Antibody Fv mutants against a putative plasmid maintenance system antidote protein from Maricaulaceae

Target sequence: MASGVLPSLDIHPGEVLKEDFMVPLGLSAVALAARLHTTPANVSRIVNGKQAVSAEMALRLARAFGTTPGFWLNLQSQYDIAALGDRLIEIEREVEPL

Starting Fv, with the heavy chain (HC) and light chain (LC) each numbered sequentially: VH: QVQLVQSGAEVKKPGSSVKVSCKAFGGSLSDLIISWVRQAPGQGLEWMGRINPKKGTTNYAQKFQGRVTLIADKSTNTAYMELSSLRSEDTAVYYCAGRYTTPKYAYSYIWGQGTMVTVSS VL: DIQMTQSPSSLSASVGDRVTITCRASQGVALRLAWYQQKPEKAPKSLIYAANKLSSGVPSRFSGSGSGTDFTLTISSLQPEDFATYYCQQYLYYPFTFGGGTKVEIK

Modelled complex:
């Protein structure tokens, strides 16, 4: 759990949602879920890094917070690549550049 | 609070490599994320990359692709930045900057004193 | 890469003046924006992180505001020791780019 540890390396979009949006605005998972027309469980899974931000959720978040949908999708992509870990090295060894 | 002390100034020829050290005192290198930033004479700050010494992971700015290597040596509590294929445009002061990964310290960088690297024929 | 545009590039002000420096990101960076102070021939010093939080030991006359793309550093009452160059930096998307800097000169 990242509570009390500042983000360092690989930022999950849920961390940004929680720390950069919800906390400063005093929004609970329940309140945000109501605004987004989704469940509190869905919001909680994203915030805790247990679930990716889908394209649909990116649109809902963009509308609610005045971002672009790409803001969320680009964070998710950056995280997904970083999360590959050792597989990144394996892929680089396996696939030759053209 | 940790202190970062860098190696001394260097004069290099084009095409050679330089390796700048950044030693941590008063704490463990493994408690930090080490970033490297350079500043050409009279110019602004330029982010080069960073290393997580604990996990051994790195990320580099694309501009330095293939030329920069960041290293963390936990046994000597020292981080290194190696820049190869040096050009005159690489003349700059090179800084290491450490950030704690724990909440005890605010998200703030601890900066080394800088290392002047001069590339001239 | 996210481009960070600082404004103005330089300014002159008197001791006691309120000074405002702006930083604009080419795309949104939420609150992941830091400010640094650098004096001649010295390493940069952290001033502000998370857009508006003071780094340890920084005087309260410094404040930060903004989110997304538009950010401001304010010095409420300029002191002689505040003669320096100020940089913003976004730290949401790699590479963690800096603004071009703002040089503050004391009249």
């Amino acid at each position: 759990m990242a509570s009390g540890v500042l983000p360092s390396l690989d930022i999950h979009p849920g961390e940004v949602l929680k720390e950069d949006f919800m906390v400063p605005l005093g929004l609970s998972a329940v309140a945000l879920a109501a605004r987004l027309h989704t469940t509190p469980a869905n919001v909680s899974r994203i915030v805790n890094g247990k679930q990716a931000v889908s394209a649909e959720m990116a649109l809902r978040l963009a509308r609610a917070f005045g971002t672009t949908p790409g803001f969320w999708l680009n964070l998710q992509s950056q995280y997904d690549i970083a999360a590959l870990g050792d597989r990144l090295i394996e892929i680089e060894r396996e696939v030759e550049p053209l | 609070q940790v202190q970062l002390v860098q190696s001394g100034a260097e004069v290099k020829k084009p095409g050679s490599s330089v390796k700048v050290s950044c030693k941590a005192f008063g704490g463990s290198l493994s408690d930090l994320i080490i970033s490297w930033v350079r500043q050409a004479p009279g110019q602004g700050l330029e982010w080069m990359g960073r290393i997580n010494p604990k996990k051994g992971t790195t990320n580099y700015a694309q501009k330095f692709q293939g030329r920069v290597t960041l290293i963390a040596d936990k046994s000597t509590n020292t981080a290194y930045m190696e820049l190869s294929s040096l050009r005159s445009e690489d003349t700059a002061v090179y800084y290491c900057a450490g950030r704690y990964t724990t909440p005890k310290y605010a998200y703030s960088y601890i900066w080394g004193q800088g290392t002047m690297v001069t590339v001239s024929s | 890469d996210i481009q960070m545009t600082q404004s103005p590039s330089s300014l002159s002000a008197s001791v006691g003046d309120r000074v405002t420096i702006t930083c604009r990101a080419s795309q949104g960076v939420a609150l992941r924006l830091a400010w640094y102070q650098q004096k001649p021939e010295k390493a940069p010093k952290s001033l502000i992180y998370a857009a508006n939080k003071l780094s340890s030991g920084v005087p309260s006359r410094f404040s930060g505001s903004g989110s997304g793309t538009d950010f401001t550093l304010t010095i409420s009452s300029l002191q002689p020791e505040d003669f320096a160059t100020y940089y913003c930096q976004q730290y949401l998307y790699y590479p963690f780019t800096f603004g071009g800097g703002t040089k503050v000169e004391i009249k």

Every structure and binding outcome described here was computed, and none was measured.

1. The predicted effect of LC Tyr94Leu was that binding became neither stronger nor weaker. In CDR-L3 of the parent, the best design so far, the tyrosine only grazed target Leu9 and Gln78. The leucine grazed target Leu6 and Gln78 in a shifted pose. With so little contact either way, the ring probably contributed little at this stage, and the parent was kept.

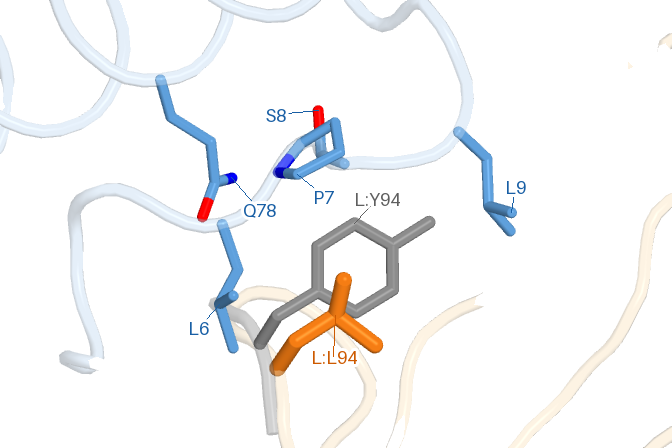
LC Tyr94Leu near target Leu6, Leu9 and Gln78, with the old side chain in gray, the new one in orange and the target residues in blue. Throughout, dashed lines are the polar contacts of just the one model drawn; the text counts only contacts that most of the models share.

2. With LC Arg32Ser, the binder was predicted to grip the target much worse. The CDR-L1 arginine had lain against target Asp20 and formed a salt bridge with it, whereas the mutant could not be placed reliably on the target. Serine is short and uncharged, so the swap probably cost both the reach and the charge needed to hold that carboxylate. The parent was kept.

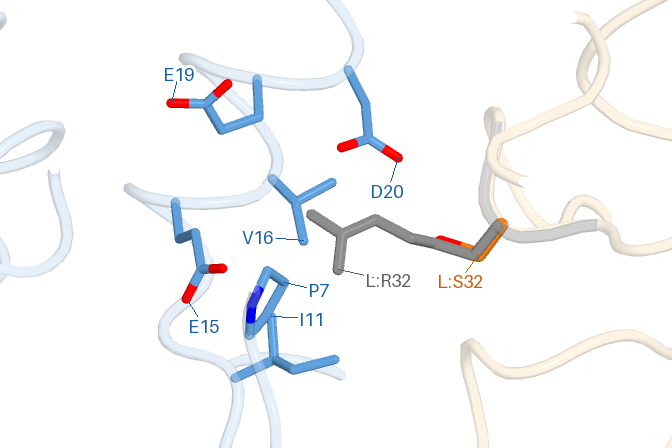
LC Arg32Ser overlaid on the parent's pose, near target Glu15, Glu19 and Asp20.

3. Predicted affinity for the LC Ala30Val mutant fell sharply. This CDR-L1 alanine had nestled against target Asp20, Phe21 and Phe71, and with valine no dependable binding pose emerged. A larger hydrophobic group can look attractive beside phenylalanines, but the space here may have been too tight for a side chain that branches so near the backbone. The alanine stayed.

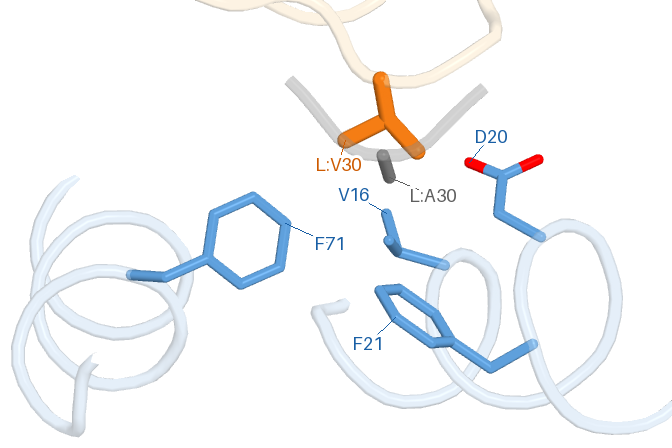
LC Ala30Val near target Val16, Asp20, Phe21 and Phe71.

4. As modelled, HC Arg99Gln was a probable improvement on the target. The CDR-H3 arginine had hydrogen-bonded to the backbone of target Ser8, while the glutamine made no lasting contact and the pose shifted. Losing a hydrogen bond does not explain a gain, though removing a long, charged side chain may have let the Fv settle differently. This mutant became the parent.

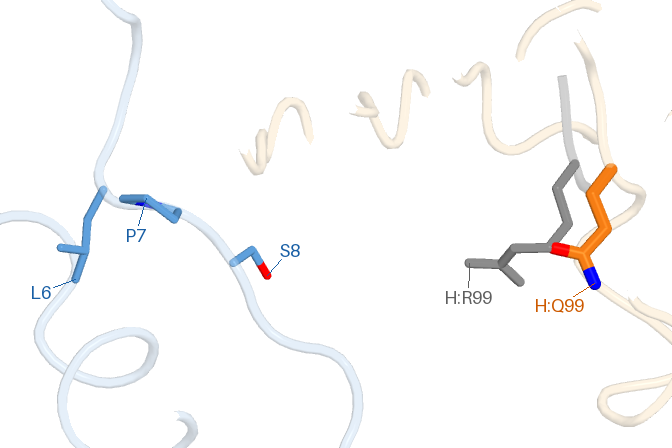
HC Arg99Gln near target Leu6, Pro7 and Ser8.

5. In the presence of LC Leu31Pro, predicted binding appeared diminished. The CDR-L1 leucine had rested on target Asp20 and hydrogen-bonded to it through its own backbone. Proline kept the packing but lost the bond, the pose moved, and LC Ala30 came away from target Asp20, Phe21 and Phe71. Proline has no amide hydrogen and restricts the backbone, which plausibly disturbed its neighbor's fit as well as its own. The swap was dropped.

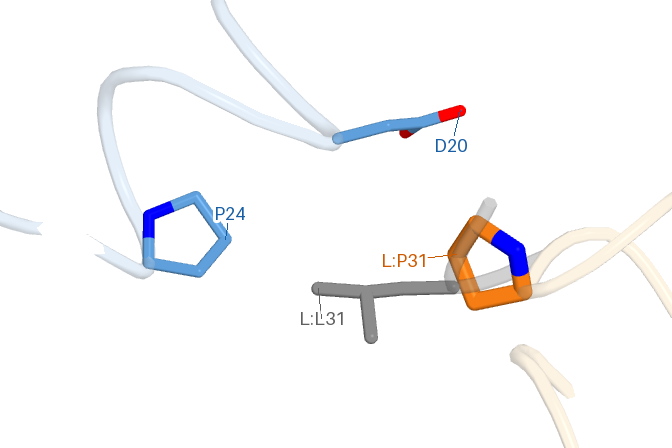
LC Leu31Pro near target Asp20 and Pro24.

6. LC Arg32Leu was evaluated for its effect on binding, and the computed call was strongly unfavorable. In place of the arginine's packing and salt bridge at target Asp20, there was no credible pose at all. Leucine offers more bulk than serine but nothing to pair with a carboxylate, which suggested that hydrophobic packing alone could not serve here. The parent was kept.

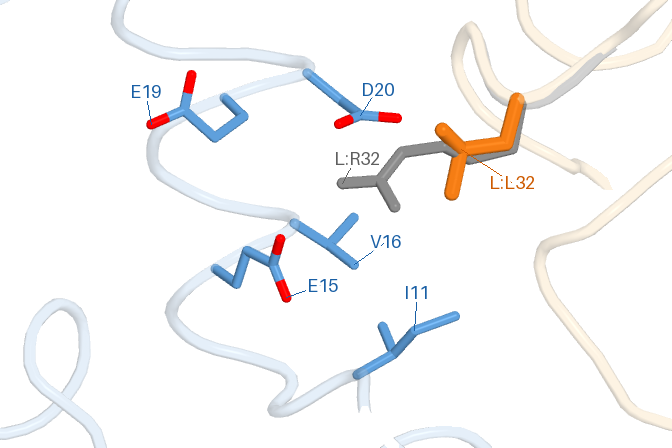
LC Arg32Leu overlaid on the parent's pose, near target Val16, Glu19 and Asp20.

7. The expected effect of LC Tyr94Phe was to leave binding about where it was. In the current parent, the tyrosine lay against target Leu9 and Gln78 and made a backbone hydrogen bond to Gln78. Phenylalanine kept the packing and the bond at Gln78, but lost Leu9 as the pose shifted. The hydroxyl therefore seemed dispensable, and the parent remained unchanged.

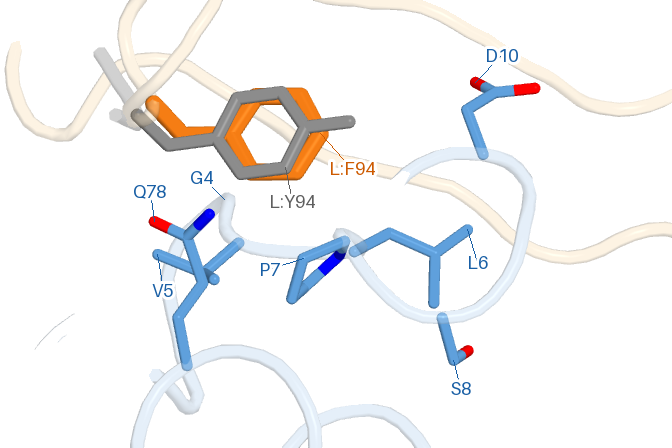
LC Tyr94Phe near target Pro7, Ser8, Asp10 and Gln78.

8. With HC Arg50Gly/HC Lys104Arg/LC Leu92Arg, the binder was expected to hold the target far less well. In the parent, HC Arg50 of CDR-H2 formed a salt bridge with target Asp10, and HC Lys104 of CDR-H3 had no stable contact. LC Leu92 of CDR-L3 sat against target Val16, Phe71 and Leu75, with a backbone hydrogen bond to Gln78. The mutant had no reliable pose. Removing the salt bridge and pushing a charge into a hydrophobic patch were both plausible causes, but the swaps could not be judged separately. None was kept.

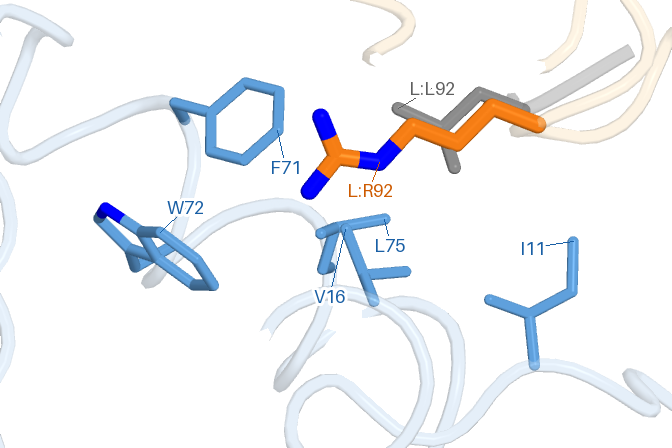
LC Leu92Arg overlaid on the parent's pose, near target Val16, Phe71 and Leu75.

9. Predicted affinity for the HC Ile33Tyr mutant went up. Neither residue at this CDR-H1 position touched the target consistently, yet the pose shifted and CDR-L3 changed partners. LC Tyr93 gained packing on target Ser8 and Leu9 and a hydrogen bond to Asn74, while giving up its bond to the Phe71 backbone. LC Leu92 lost its packing on target Phe71 and its backbone bond to Gln78. The benefit was presumably indirect, perhaps from the larger ring altering how the loops sat together. This mutant became the parent.

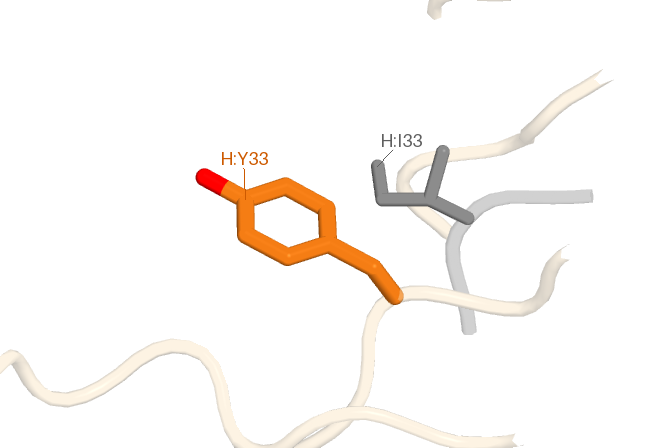
HC Ile33Tyr, with no target residue close enough to be drawn.

10. By prediction, LC Tyr93Val was a probable impairment on the target. The tyrosine had spanned target Ser8, Leu9 and Leu75 and hydrogen-bonded to Asn74, but valine reached only Leu9. In the shifted pose LC Leu92 regained contact with target Phe71, apparently without making up the loss. The position seemed to need a side chain long enough to join the target's N-terminal loop to the helix carrying Asn74 and Leu75. The tyrosine stayed.

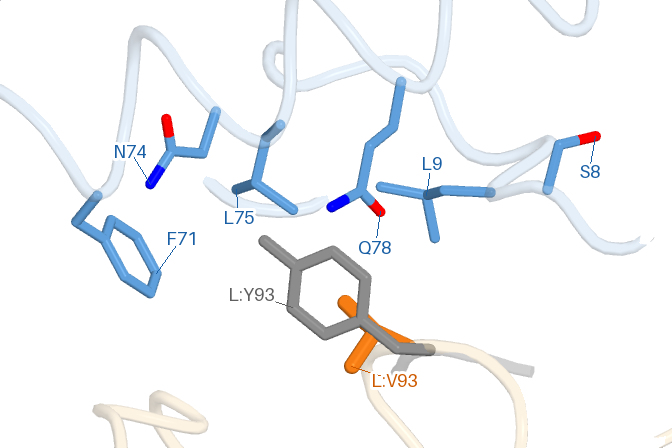
LC Tyr93Val near target Ser8, Leu9, Asn74 and Leu75.

11. In the presence of LC Arg32Lys, modelled binding appeared greatly diminished. Lysine still formed a salt bridge with target Asp20, but it lacked the arginine's packing on that residue, and the Fv adopted a different pose. Positive charge alone was evidently insufficient. Arginine's flat guanidinium group, which can donate hydrogen bonds to both carboxylate oxygens, may have fixed the geometry in a way that a lysine amine could not. The parent was kept.

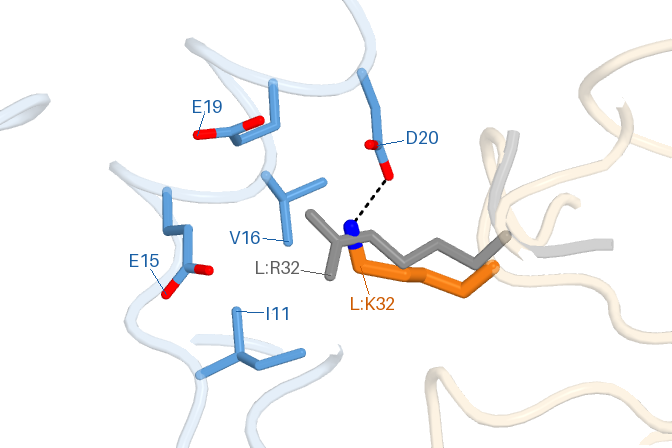
LC Arg32Lys near target Glu15, Glu19 and Asp20.

12. LC Arg32Leu was evaluated again, now in the parent carrying HC Ile33Tyr, and the prediction was strongly unfavorable. The arginine had still been packing and pairing with target Asp20, and leucine once more left no trustworthy pose. The rearranged CDR-L3 contacts had apparently not eased the dependence on this arginine, so it was retained.

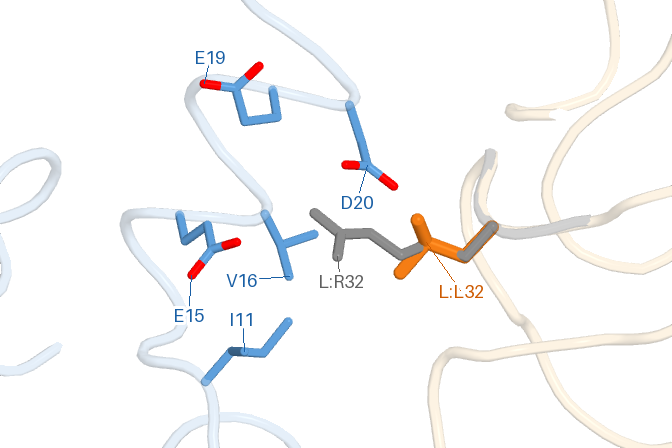
LC Arg32Leu overlaid on the parent's pose, near target Ile11, Val16 and Asp20.

13. The likely effect of HC Tyr107Asn/LC Tyr94Phe/LC Phe96His, as predicted, was that binding got stronger. By now LC Tyr94 lay along target Ser8, Leu9 and Asp10, with a backbone-to-backbone hydrogen bond to Ser8 and a further hydrogen bond to Asp10. Phenylalanine kept all of this except the bond to Asp10, and HC Arg50 regained its salt bridge with that aspartate. HC position 107 in CDR-H3 and LC position 96 in CDR-L3 made no sustained target contact before or after. Removing the hydroxyl may have freed target Asp10 for the arginine, but LC Tyr94Phe alone had been neutral in an earlier parent, and no single swap could be credited. All three were carried forward.

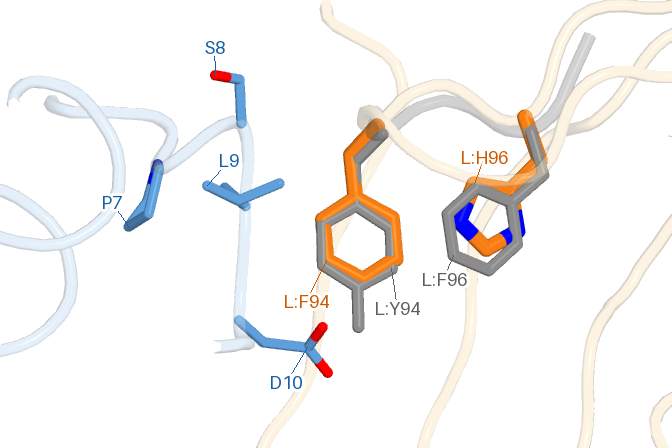
LC Tyr94Phe/LC Phe96His near target Pro7, Ser8, Leu9 and Asp10.

14. With HC Arg50Ser/LC Leu92Asp/LC Phe94Tyr, the predicted grip on the target was much worse. In the parent, HC Arg50 paired with target Asp10, LC Leu92 rested on target Leu9 and Leu75, and LC Phe94 lay along target Ser8 to Asp10. The mutant could not be positioned with any certainty. Tyrosine had already been tolerated at LC position 94, so suspicion fell on the lost salt bridge and the carboxylate placed among leucines, although neither was tested alone. The parent was kept.

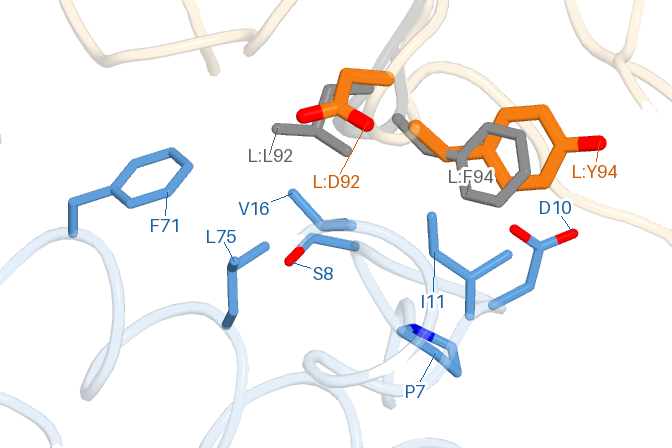
LC Leu92Asp/LC Phe94Tyr overlaid on the parent's pose, near target Ser8, Asp10, Phe71 and Leu75.

15. Predicted affinity for the HC Lys104Arg/LC Leu92Phe/LC Phe94Leu mutant dropped steeply. HC Lys104 had packed and formed a salt bridge with target Glu15, whereas the arginine only brushed Leu9, Ile11 and Glu15. LC Phe92 kept target Leu75, exchanged Leu9 for Val16 and Phe71, and made backbone hydrogen bonds with Ser8. LC Leu94 still touched target Ser8 but lost Leu9 and Asp10, and its backbone bond moved from Ser8 to Leu6.

In the shifted pose, HC Arg50 lost target Asp10, and the framework residues HC Gln62 and HC Gln65 left target Leu6. CDR-L3 seemed to have slipped along the target loop, gaining local contacts at the expense of the heavy chain's. The responsible swap could not be identified, and none was kept.

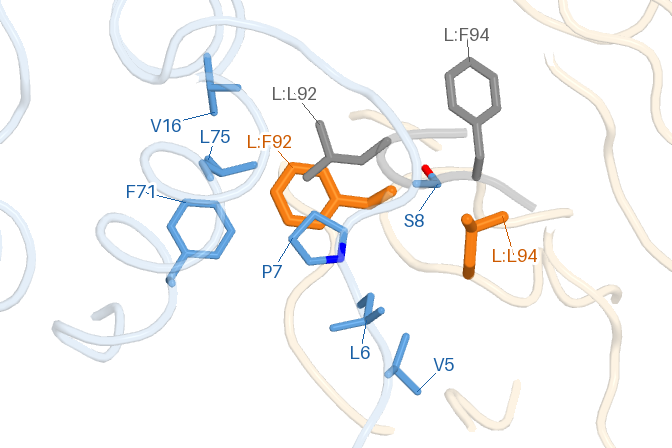
LC Leu92Phe/LC Phe94Leu near target Leu6, Ser8, Val16, Phe71 and Leu75.

16. As computed, LC Ala30Gly was a probable severe impairment on the target. The alanine had fitted against target Asp20 and Phe21, while glycine made only glancing contact with Phe71. LC Leu31 also lost its backbone bond to target Asp20 and its packing on Asp20 and Pro24, although LC Tyr93 picked up target Gln78. Together with the valine result, this suggested a site sized for a methyl group, with glycine leaving it unfilled and perhaps loosening the loop. The alanine stayed.

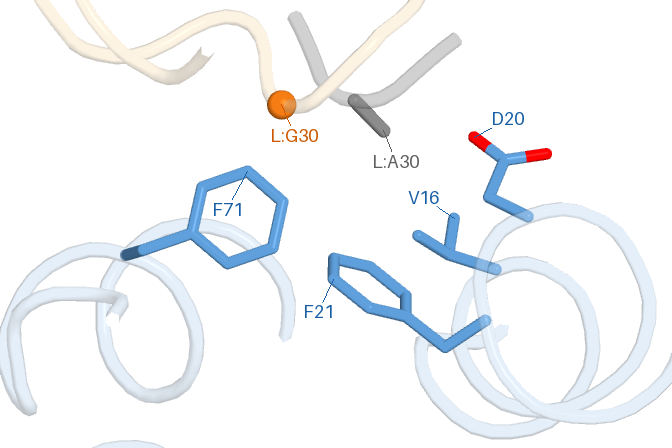
LC Ala30Gly near target Val16, Asp20, Phe21 and Phe71.

17. In the presence of LC Leu31Tyr, computed binding appeared far weaker. The leucine had lain against target Asp20 and Pro24, with its backbone bonded to Asp20, and the mutant yielded no convincing pose. Tyrosine can offer the same backbone bond, so its large, rigid ring was the likelier problem, though no clash could be confirmed. The parent was kept.

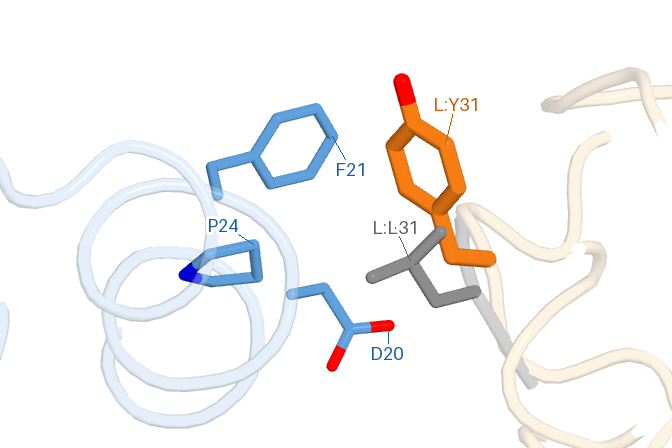
LC Leu31Tyr near target Asp20, Phe21 and Pro24.

The best design overall was the mutant from trial 13, carrying HC Ile33Tyr/Arg99Gln/Tyr107Asn and LC Tyr94Phe/Phe96His. It was predicted to bind far better than the starting Fv, and its interface was modelled with confidence.

Final sequence: VH: QVQLVQSGAEVKKPGSSVKVSCKAFGGSLSDLYISWVRQAPGQGLEWMGRINPKKGTTNYAQKFQGRVTLIADKSTNTAYMELSSLRSEDTAVYYCAGQYTTPKYANSYIWGQGTMVTVSS VL: DIQMTQSPSSLSASVGDRVTITCRASQGVALRLAWYQQKPEKAPKSLIYAANKLSSGVPSRFSGSGSGTDFTLTISSLQPEDFATYYCQQYLYFPHTFGGGTKVEIK

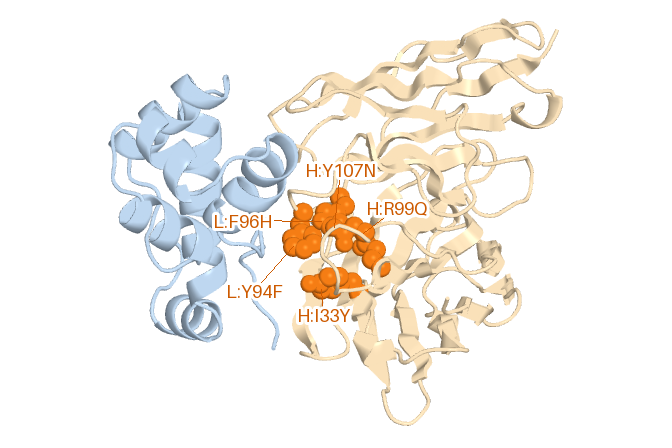
The whole final complex, with the target in pale blue, the binder in pale orange and the side chains that differ from the start as orange spheres.

Above all, the predictions favored an intact CDR-L1 around target Asp20. That meant alanine at LC 30 against target Phe21, leucine at LC 31 for its backbone bond and fit against target Pro24, and arginine at LC 32 for both packing and charge. Every swap tried in this stretch lowered predicted binding, even the conservative lysine.

Along target Ser8 to Asp10 and the helix at Asn74 and Leu75, the predictions favored leucine at LC 92, tyrosine at LC 93 and an aromatic ring at LC 94, where phenylalanine and tyrosine were both workable. The heavy chain added HC Arg50 on target Asp10, HC Lys104 on target Glu15, HC Tyr105 on target Glu19, and HC Gln62 and Gln65 on target Leu6. None of these heavy-chain contacts was tested alone.

The changes to avoid, on these predictions, were resizing LC Ala30, putting proline or a bulky ring at LC 31, replacing LC Arg32 and shortening LC Tyr93. Charge at LC 92, loss of HC Arg50 and arginine at HC 104 were also suspect, though seen only in combinations. Four of the five retained swaps made no steady target contact, so the predictions favored preserving the direct contacts while varying nearby residues that may influence how the loops sit.